# Nanobody substitutions against a cupin domain protein

The target is a cupin domain-containing protein from Bacillota.

Target sequence: MILVHEQNIEAQGTDYELKSLLNGDGVQFGIVRIPVGARIPLHDAGTHEQNEYSYIIKGFLMMQSGETEYRVKAGDATLIPAGESHWCYNDGDEEAFVVWSLVRGFA

Starting nanobody, numbered sequentially along the chain: QLQLQESGPGLVKPSETLSLTCTVSGGSISNNNNAWGWIRQPPGKGLEWIGHIFSGGSPDYEPSLENRVTISVDTSKNQFSLKLSSVTAADTAVYYCARLNFFEGSYHRGQGTLVTVSS

This is the structural model for those sequences.
């Protein structure tokens, strides 16, 4: 078993705290803390070739994926398909906390 | 303050191995579970992902290059490297090392180094 303590991992991101905790065999697994008013990415929308699975631990997020907007909250799970353009924004009143995984379709 | 600097030969003969090193300063590759990777830009073309590695030593390569590419990490020197074997003129490009953020779809890259494959 591989064990990672998140406090030993340095955060990445400018206006948010992103930690990739586990990696291997085409999978990244991590967490992100998104302060009120933060947007990921800062401008436009992002894409990646991995499928993105997420579970919202705390807070609310406004999201766009493809051409559809969604409001997600604690208890929700999301799947952003590989290559689909997306962004998220914390329009709520508390820090959002999300568990995420990026999974390659061909790995 | 994170800085990445590519180093290595700018001229490589066909069929030989292209070898580059990226030196990271202003951050530690061993204490950060980010992807450290290589991308390239052939003349007149867009950026192409070559591959990446995490500090734990799990490389992931572009499938079309997989049989010719090796990416490795030297945590004691805070460096990671690229070897691309059996090069042809098609491998002429500006090569960049980068810290990749797949979650955001962004990267922090070095200045780049031109590698020309010529007989």
């Amino acid at each position: 078993m591989i064990l990672v303590h998140e406090q030993n991992i340095e955060a990445q991101g400018t206006d948010y705290e992103l930690k990739s905790l586990l990696n291997g065999d085409g999978v990244q697994f991590g967490i992100v803390r998104i302060p009120v008013g933060a947007r990921i990415p800062l401008h436009d929308a992002g894409t990646h070739e991995q499928n993105e699975y997420s579970y919202i631990i705390k807070g609310f997020l406004m999201m766009q994926s493809g051409e559809t907007e969604y409001r997600v909250k604690a208890g929700d799970a999301t799947l952003i398909p590989a290559g689909e353009s997306h962004w998220c924004y914390n329009d709520g009143d508390e820090e959002a906390f999300v568990v995420w995984s990026l999974v390659r379709g061909f790995a | 303050q994170l800085q990445l600097q590519e180093s290595g030969p700018g001229l490589v003969k066909p069929s030989e191995t292209l070898s580059l090193t990226c030196t990271v300063s202003g951050g530690s590759i061993s204490n950060n579970n980010n992807a450290w990777g290589w991308i390239r830009q052939p003349p007149g073309k867009g950026l192409e992902w070559i591959g990446h590695i995490f500090s734990g030593g799990s490389p992931d390569y572009e499938p079309s290059l997989e049989n010719r590419v090796t990416i490795s990490v030297d945590t004691s020197k805070n460096q990671f490297s690229l070897k691309l074997s059996s090069v042809t003129a098609a491998d002429t490009a500006v090569y960049y090392c980068a810290r990749l953020n797949f979650f955001e779809g962004s990267y922090h890259r070095g200045q780049g180094t031109l590698v020309t494959v010529s007989s």

All structures and binding effects here are computed rather than measured, and they may be mistaken.

## The CDR2 and CDR3 loops

What do G56N in CDR2 and F103M in CDR3 do to the starting design? Together they are predicted to improve binding, and this candidate becomes the reference, the design to beat. Met103 keeps target Leu18, Glu52 and Trp100 as neighbours but exchanges Val32 and Ile40 for Leu102, while Asn56 only grazes target Asn23. Neither substitution can be credited alone.

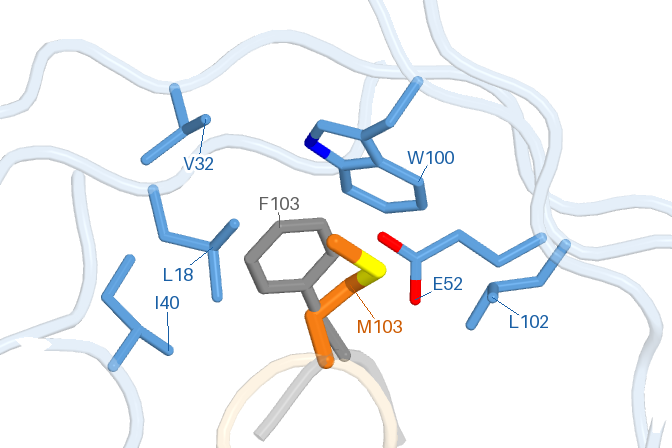
F103M among target Leu18, Glu52, Trp100 and Leu102, with the old side chain gray, the new one orange and target residues blue. Dashes in these pictures mark polar contacts in a single prediction; the text goes by what most predictions agree on, which may be fewer bonds.

How do F102W and E104R fare in CDR3? They are expected to reduce affinity sharply, so the reference stays. Phe102 rested against target His48 and Gln50, and Glu104 hydrogen-bonded to target Tyr16. The candidate cannot be placed reliably, leaving the larger ring and the reversed charge as possible causes only.

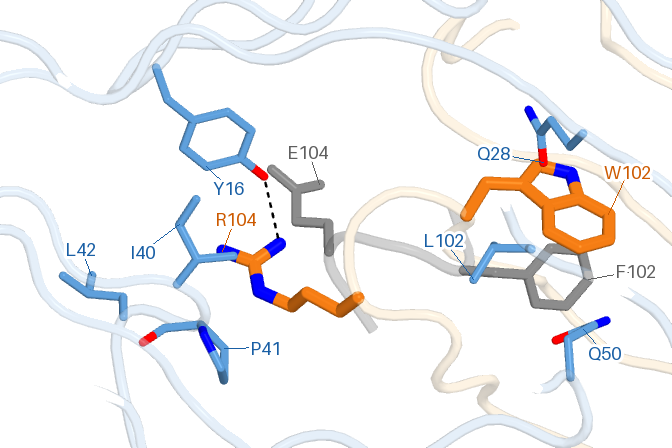
F102W and E104R near target Tyr16, Ile40 and Gln50.

What does adding a hydroxyl through F54Y do in CDR2? It is expected to enhance affinity and is carried forward. Tyr54 preserves the ring's contacts with target Asn23 and Gln28 and adds a hydrogen bond to Gln28. A ring with a polar tip plausibly suits these amides, although CDR1 contacts also rearrange.

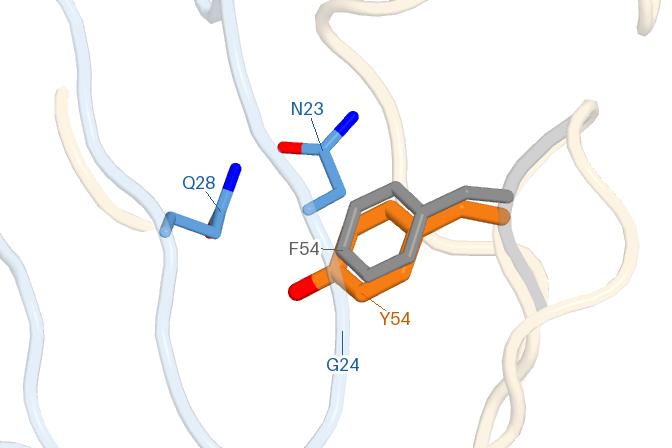
F54Y beside target Asn23, Gly24 and Gln28.

## CDR1 and the surface around target Leu18

What follows from N33V in CDR1 with M103Y? The pair is predicted to improve binding and gives the new reference. Asn33 hydrogen-bonded to the backbone of target Glu10 and Ser20. Val33 instead lies against target Leu18 and Lys19, still touches Gln12, and bonds to Gln28 through its backbone. Tyr103 reaches target Ile40 in place of Leu102. Better nonpolar coverage around target Leu18 may explain the gain, which comes despite the loss of binder Tyr54's hydrogen bond.

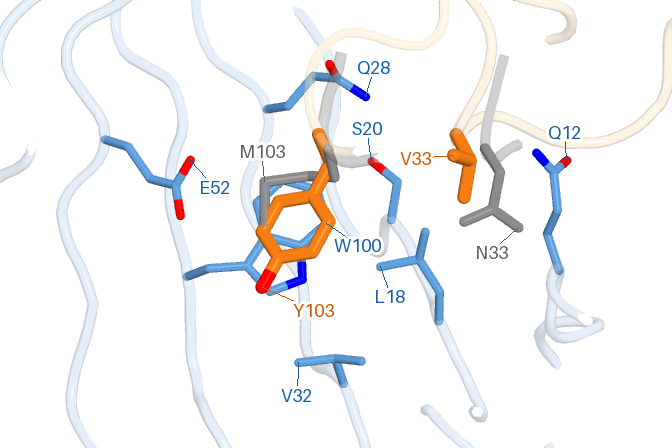
N33V and M103Y with target Gln12, Leu18, Glu52 and Trp100.

What if neighbouring CDR1 positions take N32T and V33F? This is predicted to impair binding severely, and neither is kept. Asn32 lay against target Ser20, with a backbone hydrogen bond to target Asn23. Phenylalanine may be too bulky for valine's place, but there is no dependable model of the complex to show it.

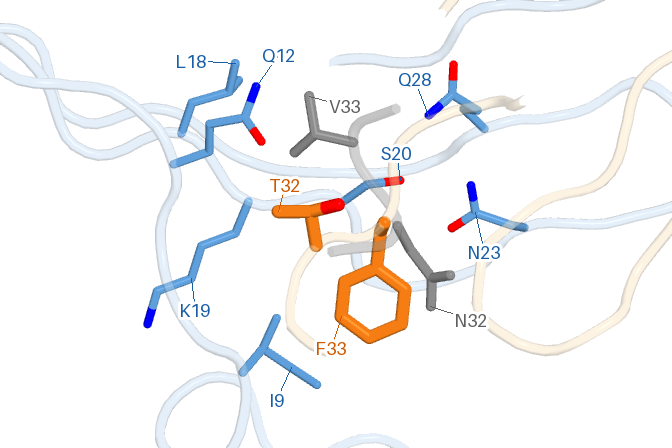
N32T and V33F laid onto the earlier design's pose, near target Leu18, Ser20 and Asn23.

## Charged and aromatic side chains across the loops

How does the nanobody respond when D60N and E104F remove two negative charges? The pair is expected to reduce affinity greatly and is dropped. In CDR2, Asn60 cannot keep aspartate's salt bridge to target Arg104. Phe104 adds contact with target Ile40 but gives up the hydrogen bond to Tyr16. The added nonpolar contact apparently cannot repay these losses.

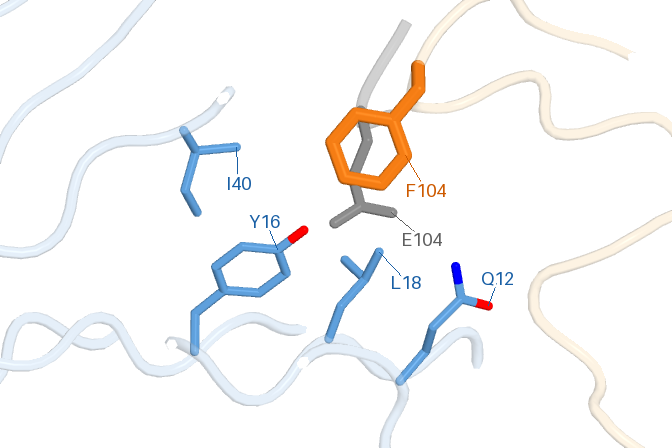
E104F beside target Tyr16, Leu18 and Ile40.

What comes of H52A and Y54W in CDR2? They are predicted to impair binding strongly, and the reference stands. Neither histidine nor alanine at 52 touches the target consistently, and Trp54 has the same partners as tyrosine. The effect may be indirect, since binder Phe102 loses target His48 and binder Tyr107 loses its bond to target Thr47.

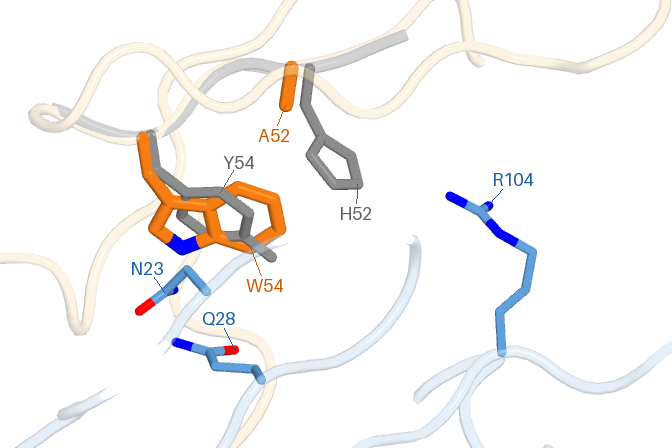
H52A and Y54W with target Asn23, Gln28 and Arg104.

What happens when F102G and Y103H shrink adjacent CDR3 side chains? They are expected to reduce affinity steeply and are not retained. Glycine removes the ring that met target His48 and Gln50, while histidine offers target Leu18 and Trp100 a smaller, more polar partner. This reasoning rests on chemistry, because the candidate's placement is uncertain.

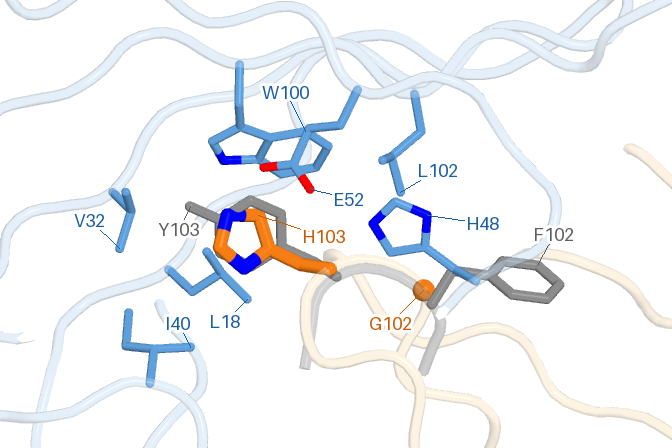
F102G and Y103H among target Leu18, His48 and Trp100.

How does V33Y do alone? It is predicted to impair binding, so valine stays. Tyr33 touches target Ala11 and Gln12 but loses Leu18, Lys19 and the backbone bond to Gln28. The large ring seems unable to settle where compact valine sits.

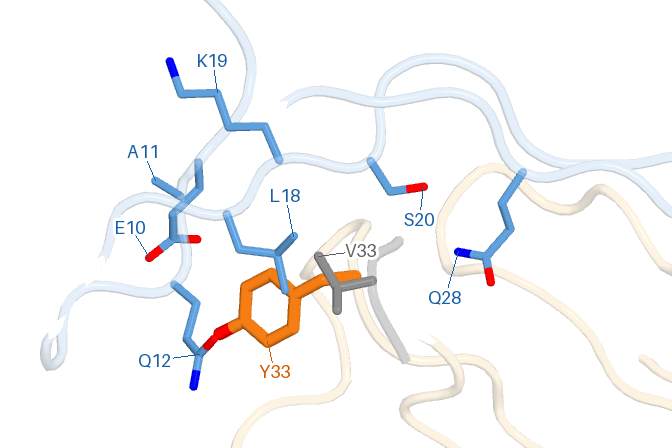
V33Y near target Ala11, Gln12, Leu18 and Lys19.

And D60Y combined with Y103F? This candidate is expected to reduce affinity greatly and is set aside. Tyr60 still touches and hydrogen-bonds to target Arg104, but forms no salt bridge. Phe103 gains target Val32 and loses Glu52. The missing charge pair is a plausible cause, though several CDR3 contacts vanish too.

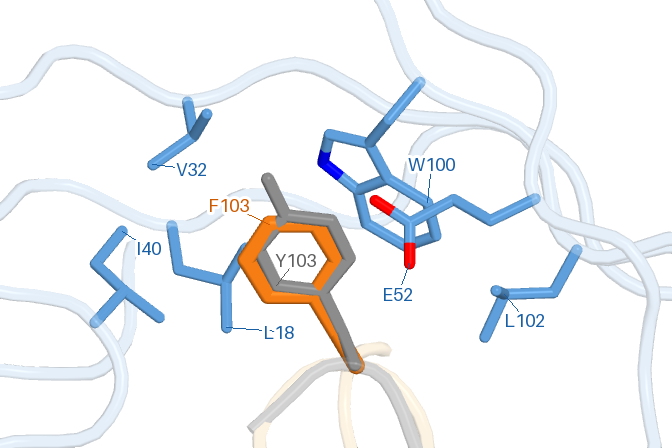
Y103F among target Leu18, Val32, Glu52 and Trp100.

## The nanobody's tyrosines at 54, 103 and 107

What does Y54Q do by trading a ring for a flexible amide? It is predicted to impair binding severely, so tyrosine remains. Gln54 has no lasting hold on target Asn23 or Gln28, and the nanobody shifts, losing CDR1 contacts and the Asp60 salt bridge. The ring may therefore help position the whole binder.

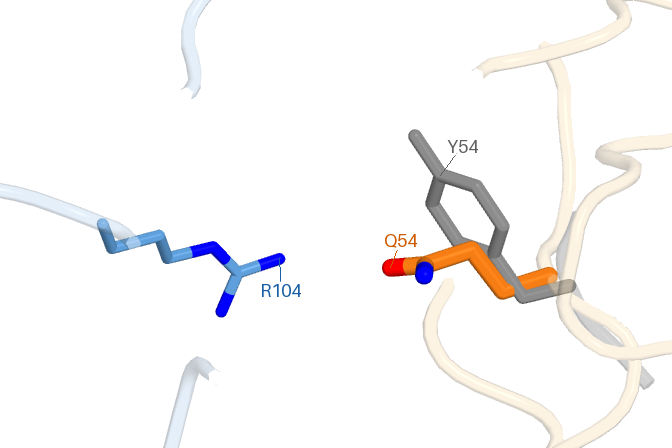
Y54Q with target Arg104, the old binder laid onto the new pose.

Where do Y54W and Y103F leave the design? They are expected to reduce affinity, and the reference is unchanged. Both new rings keep their predecessors' partners, and Phe103 adds target Val32. A hydrogen bond to target Gln12 passes from binder Asn34 to Asn31. These small differences do not clearly explain the decline.

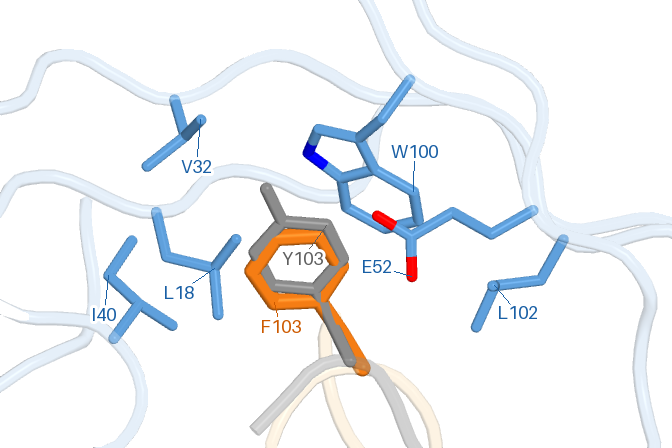
Y103F with target Val32, Ile40 and Trp100.

What if Y54L accompanies Y103F instead? The pair is predicted to impair binding heavily and is discarded. Leu54 still meets target Asn23 and Gln28, and Phe103 again adds target Val32, but CDR3 loses its contacts with target His48 and Thr47. Branched leucine may seat the nanobody differently from a flat ring.

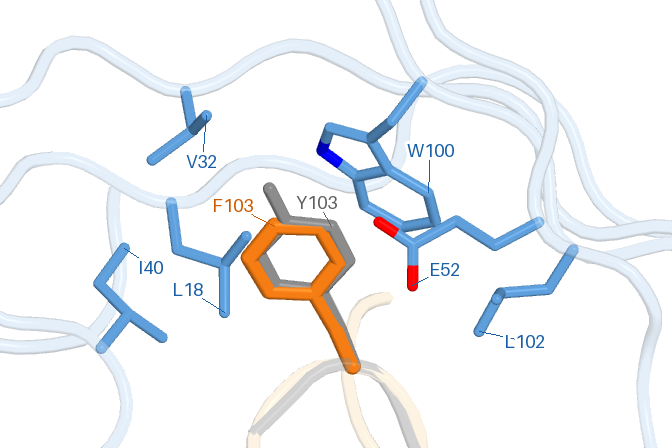
Y103F beside target Leu18, Ile40 and Glu52.

What is the effect of Y107N in CDR3? It is expected to reduce affinity, so Tyr107 is retained. Tyrosine hydrogen-bonded to the backbone of target Thr47, and asparagine is probably too short to reach that loop. Binder Phe102 also loses the adjacent target His48.

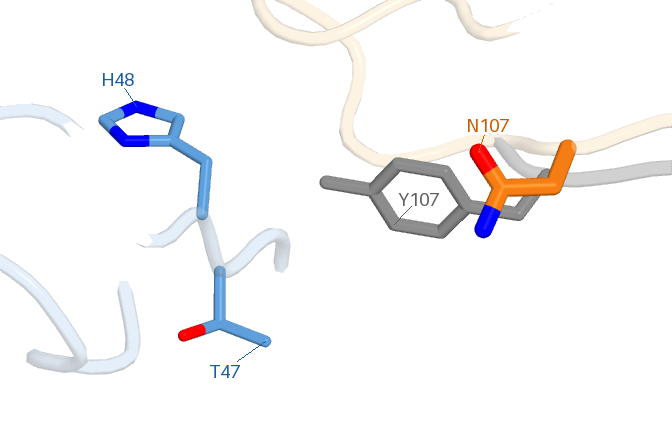
Y107N near target Thr47 and His48.

How does Y103F behave by itself? It is predicted to leave binding about the same, and the reference keeps tyrosine. Phe103 holds target Leu18, Ile40, Glu52 and Trp100 and adds Val32. The hydroxyl thus seems dispensable, which points to the substitutions at 54 and 60 as the likelier liabilities in the earlier pairs with Y103F.

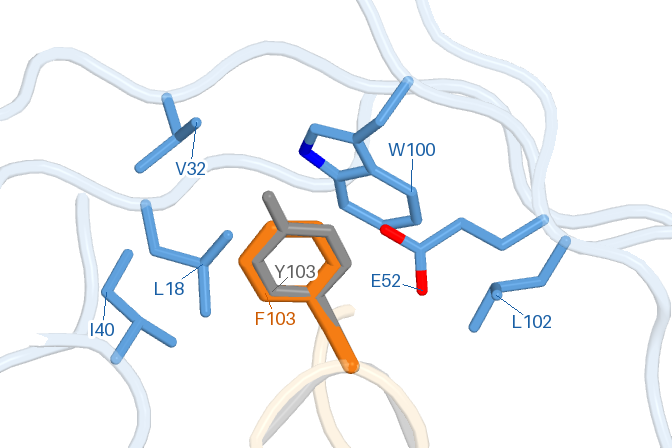
Y103F surrounded by target Leu18, Val32, Ile40, Glu52 and Trp100.

What about Y54R together with Y103F? They are expected to reduce affinity sharply and go no further. No trustworthy arrangement of the complex emerges. Since Y103F alone is tolerated, suspicion falls on the long, charged arginine replacing the ring beside target Asn23 and Gln28.

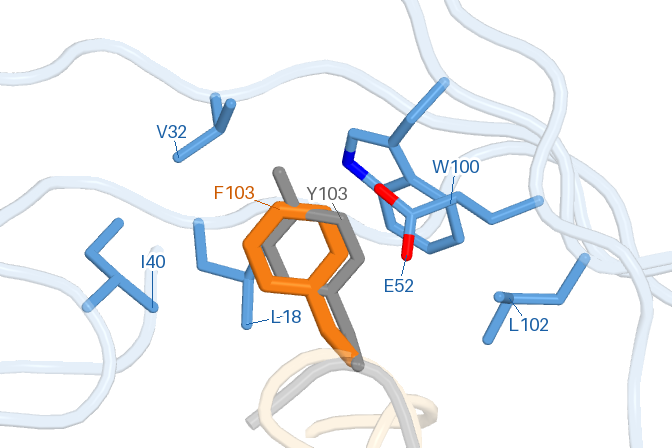
Y103F with target Leu18, Trp100 and Leu102.

## CDR1 and the aromatic contacts

How do V33Q and F102Y compare with the reference? They are predicted to impair binding strongly and are not adopted. Gln33 touches target Ser20 in place of all valine's partners, whereas Tyr102 stays against target His48 and Gln50. Binder Asp60 also loses its salt bridge. The contacts implicate position 33 more, but neither substitution is tested alone.

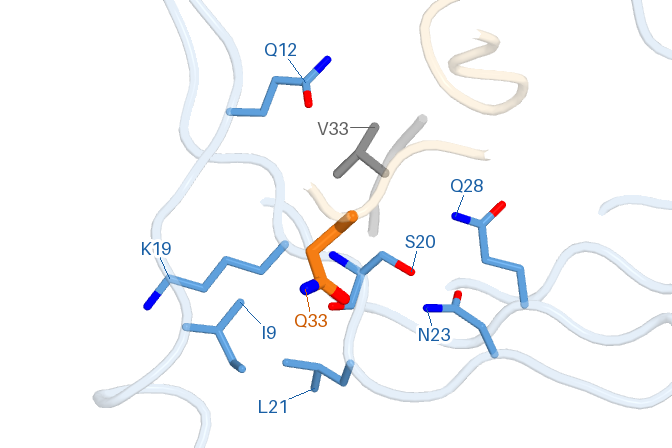
V33Q near target Gln12, Lys19, Ser20 and Gln28.

What do N31T and N32Y bring to CDR1? They are expected to reduce affinity greatly, so both asparagines stay. Thr31 loses the hydrogen bond to the backbone of target Glu10 and merely brushes Gln12. Tyr32 leans on target Leu21 and Asn23 instead of Ser20. Binder Val33 loses target Lys19, suggesting that the loop sits differently.

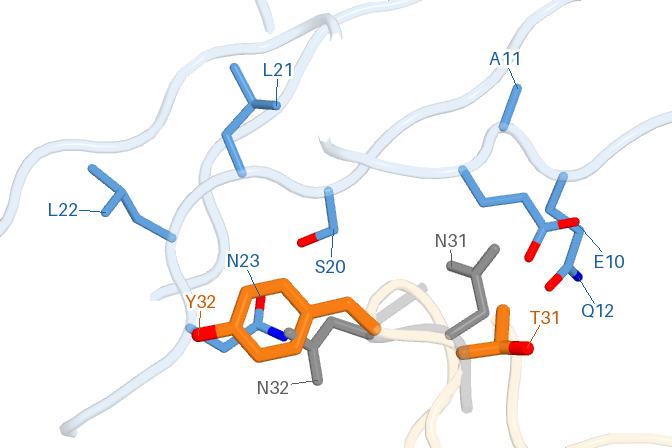
N31T and N32Y with target Glu10, Ser20, Leu21 and Asn23.

What results from pairing Y54W with Y103L? The combination is predicted to impair binding severely, and the reference holds. Trp54 keeps tyrosine's partners, but Leu103 gives up target Ile40 and Glu52 while gaining Leu102. Binder Asp60 loses its salt bridge and approaches target Asp25, where the like charges may repel.

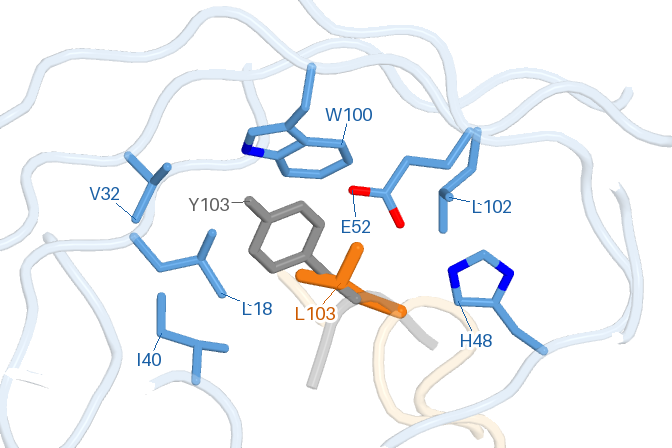
Y103L among target Leu18, Ile40, Glu52, Trp100 and Leu102.

## The interface as a whole

The best design carries N33V, F54Y, G56N and F103Y, the last reached by way of methionine. Together they are expected to enhance affinity greatly over the start, and the interface is modelled with confidence.

Final sequence: QLQLQESGPGLVKPSETLSLTCTVSGGSISNNVNAWGWIRQPPGKGLEWIGHIYSNGSPDYEPSLENRVTISVDTSKNQFSLKLSSVTAADTAVYYCARLNFYEGSYHRGQGTLVTVSS

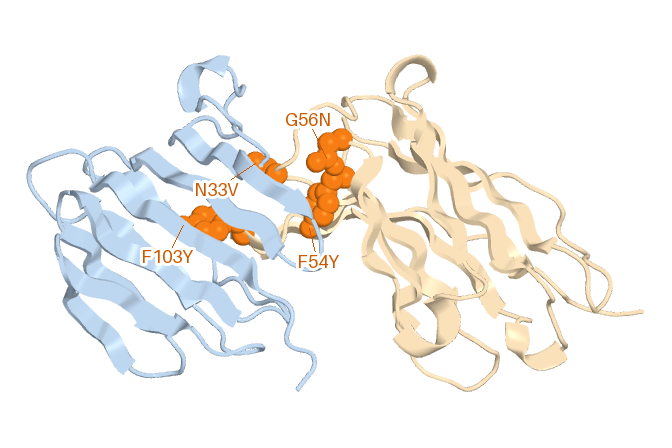
The final complex, with the target pale blue, the binder pale orange and side chains that differ from the start as orange spheres.

In CDR1, the predictions favor compact, nonpolar valine at 33 against target Gln12, Leu18 and Lys19, flanked by hydrogen-bonding asparagines. In CDR2, they favor tyrosine at 54 beside target Asn23 and Gln28, and negatively charged Asp60 opposite target Arg104.

In CDR3, they favor tyrosine or phenylalanine at 103 against target Leu18, Ile40 and Trp100. Around it, the preferred design keeps Phe102 on target His48 and Gln50, Glu104 bonded to target Tyr16, and Tyr107 reaching the backbone of target Thr47.

The clearest predicted penalties, each from a single substitution, come from bulky tyrosine at 33, glutamine in place of the ring at 54, and short asparagine at 107. Paired substitutions give less direct warnings against tryptophan, leucine or arginine at 54, smaller side chains at 102 and 103, and removing the negative charge at 60 or 104.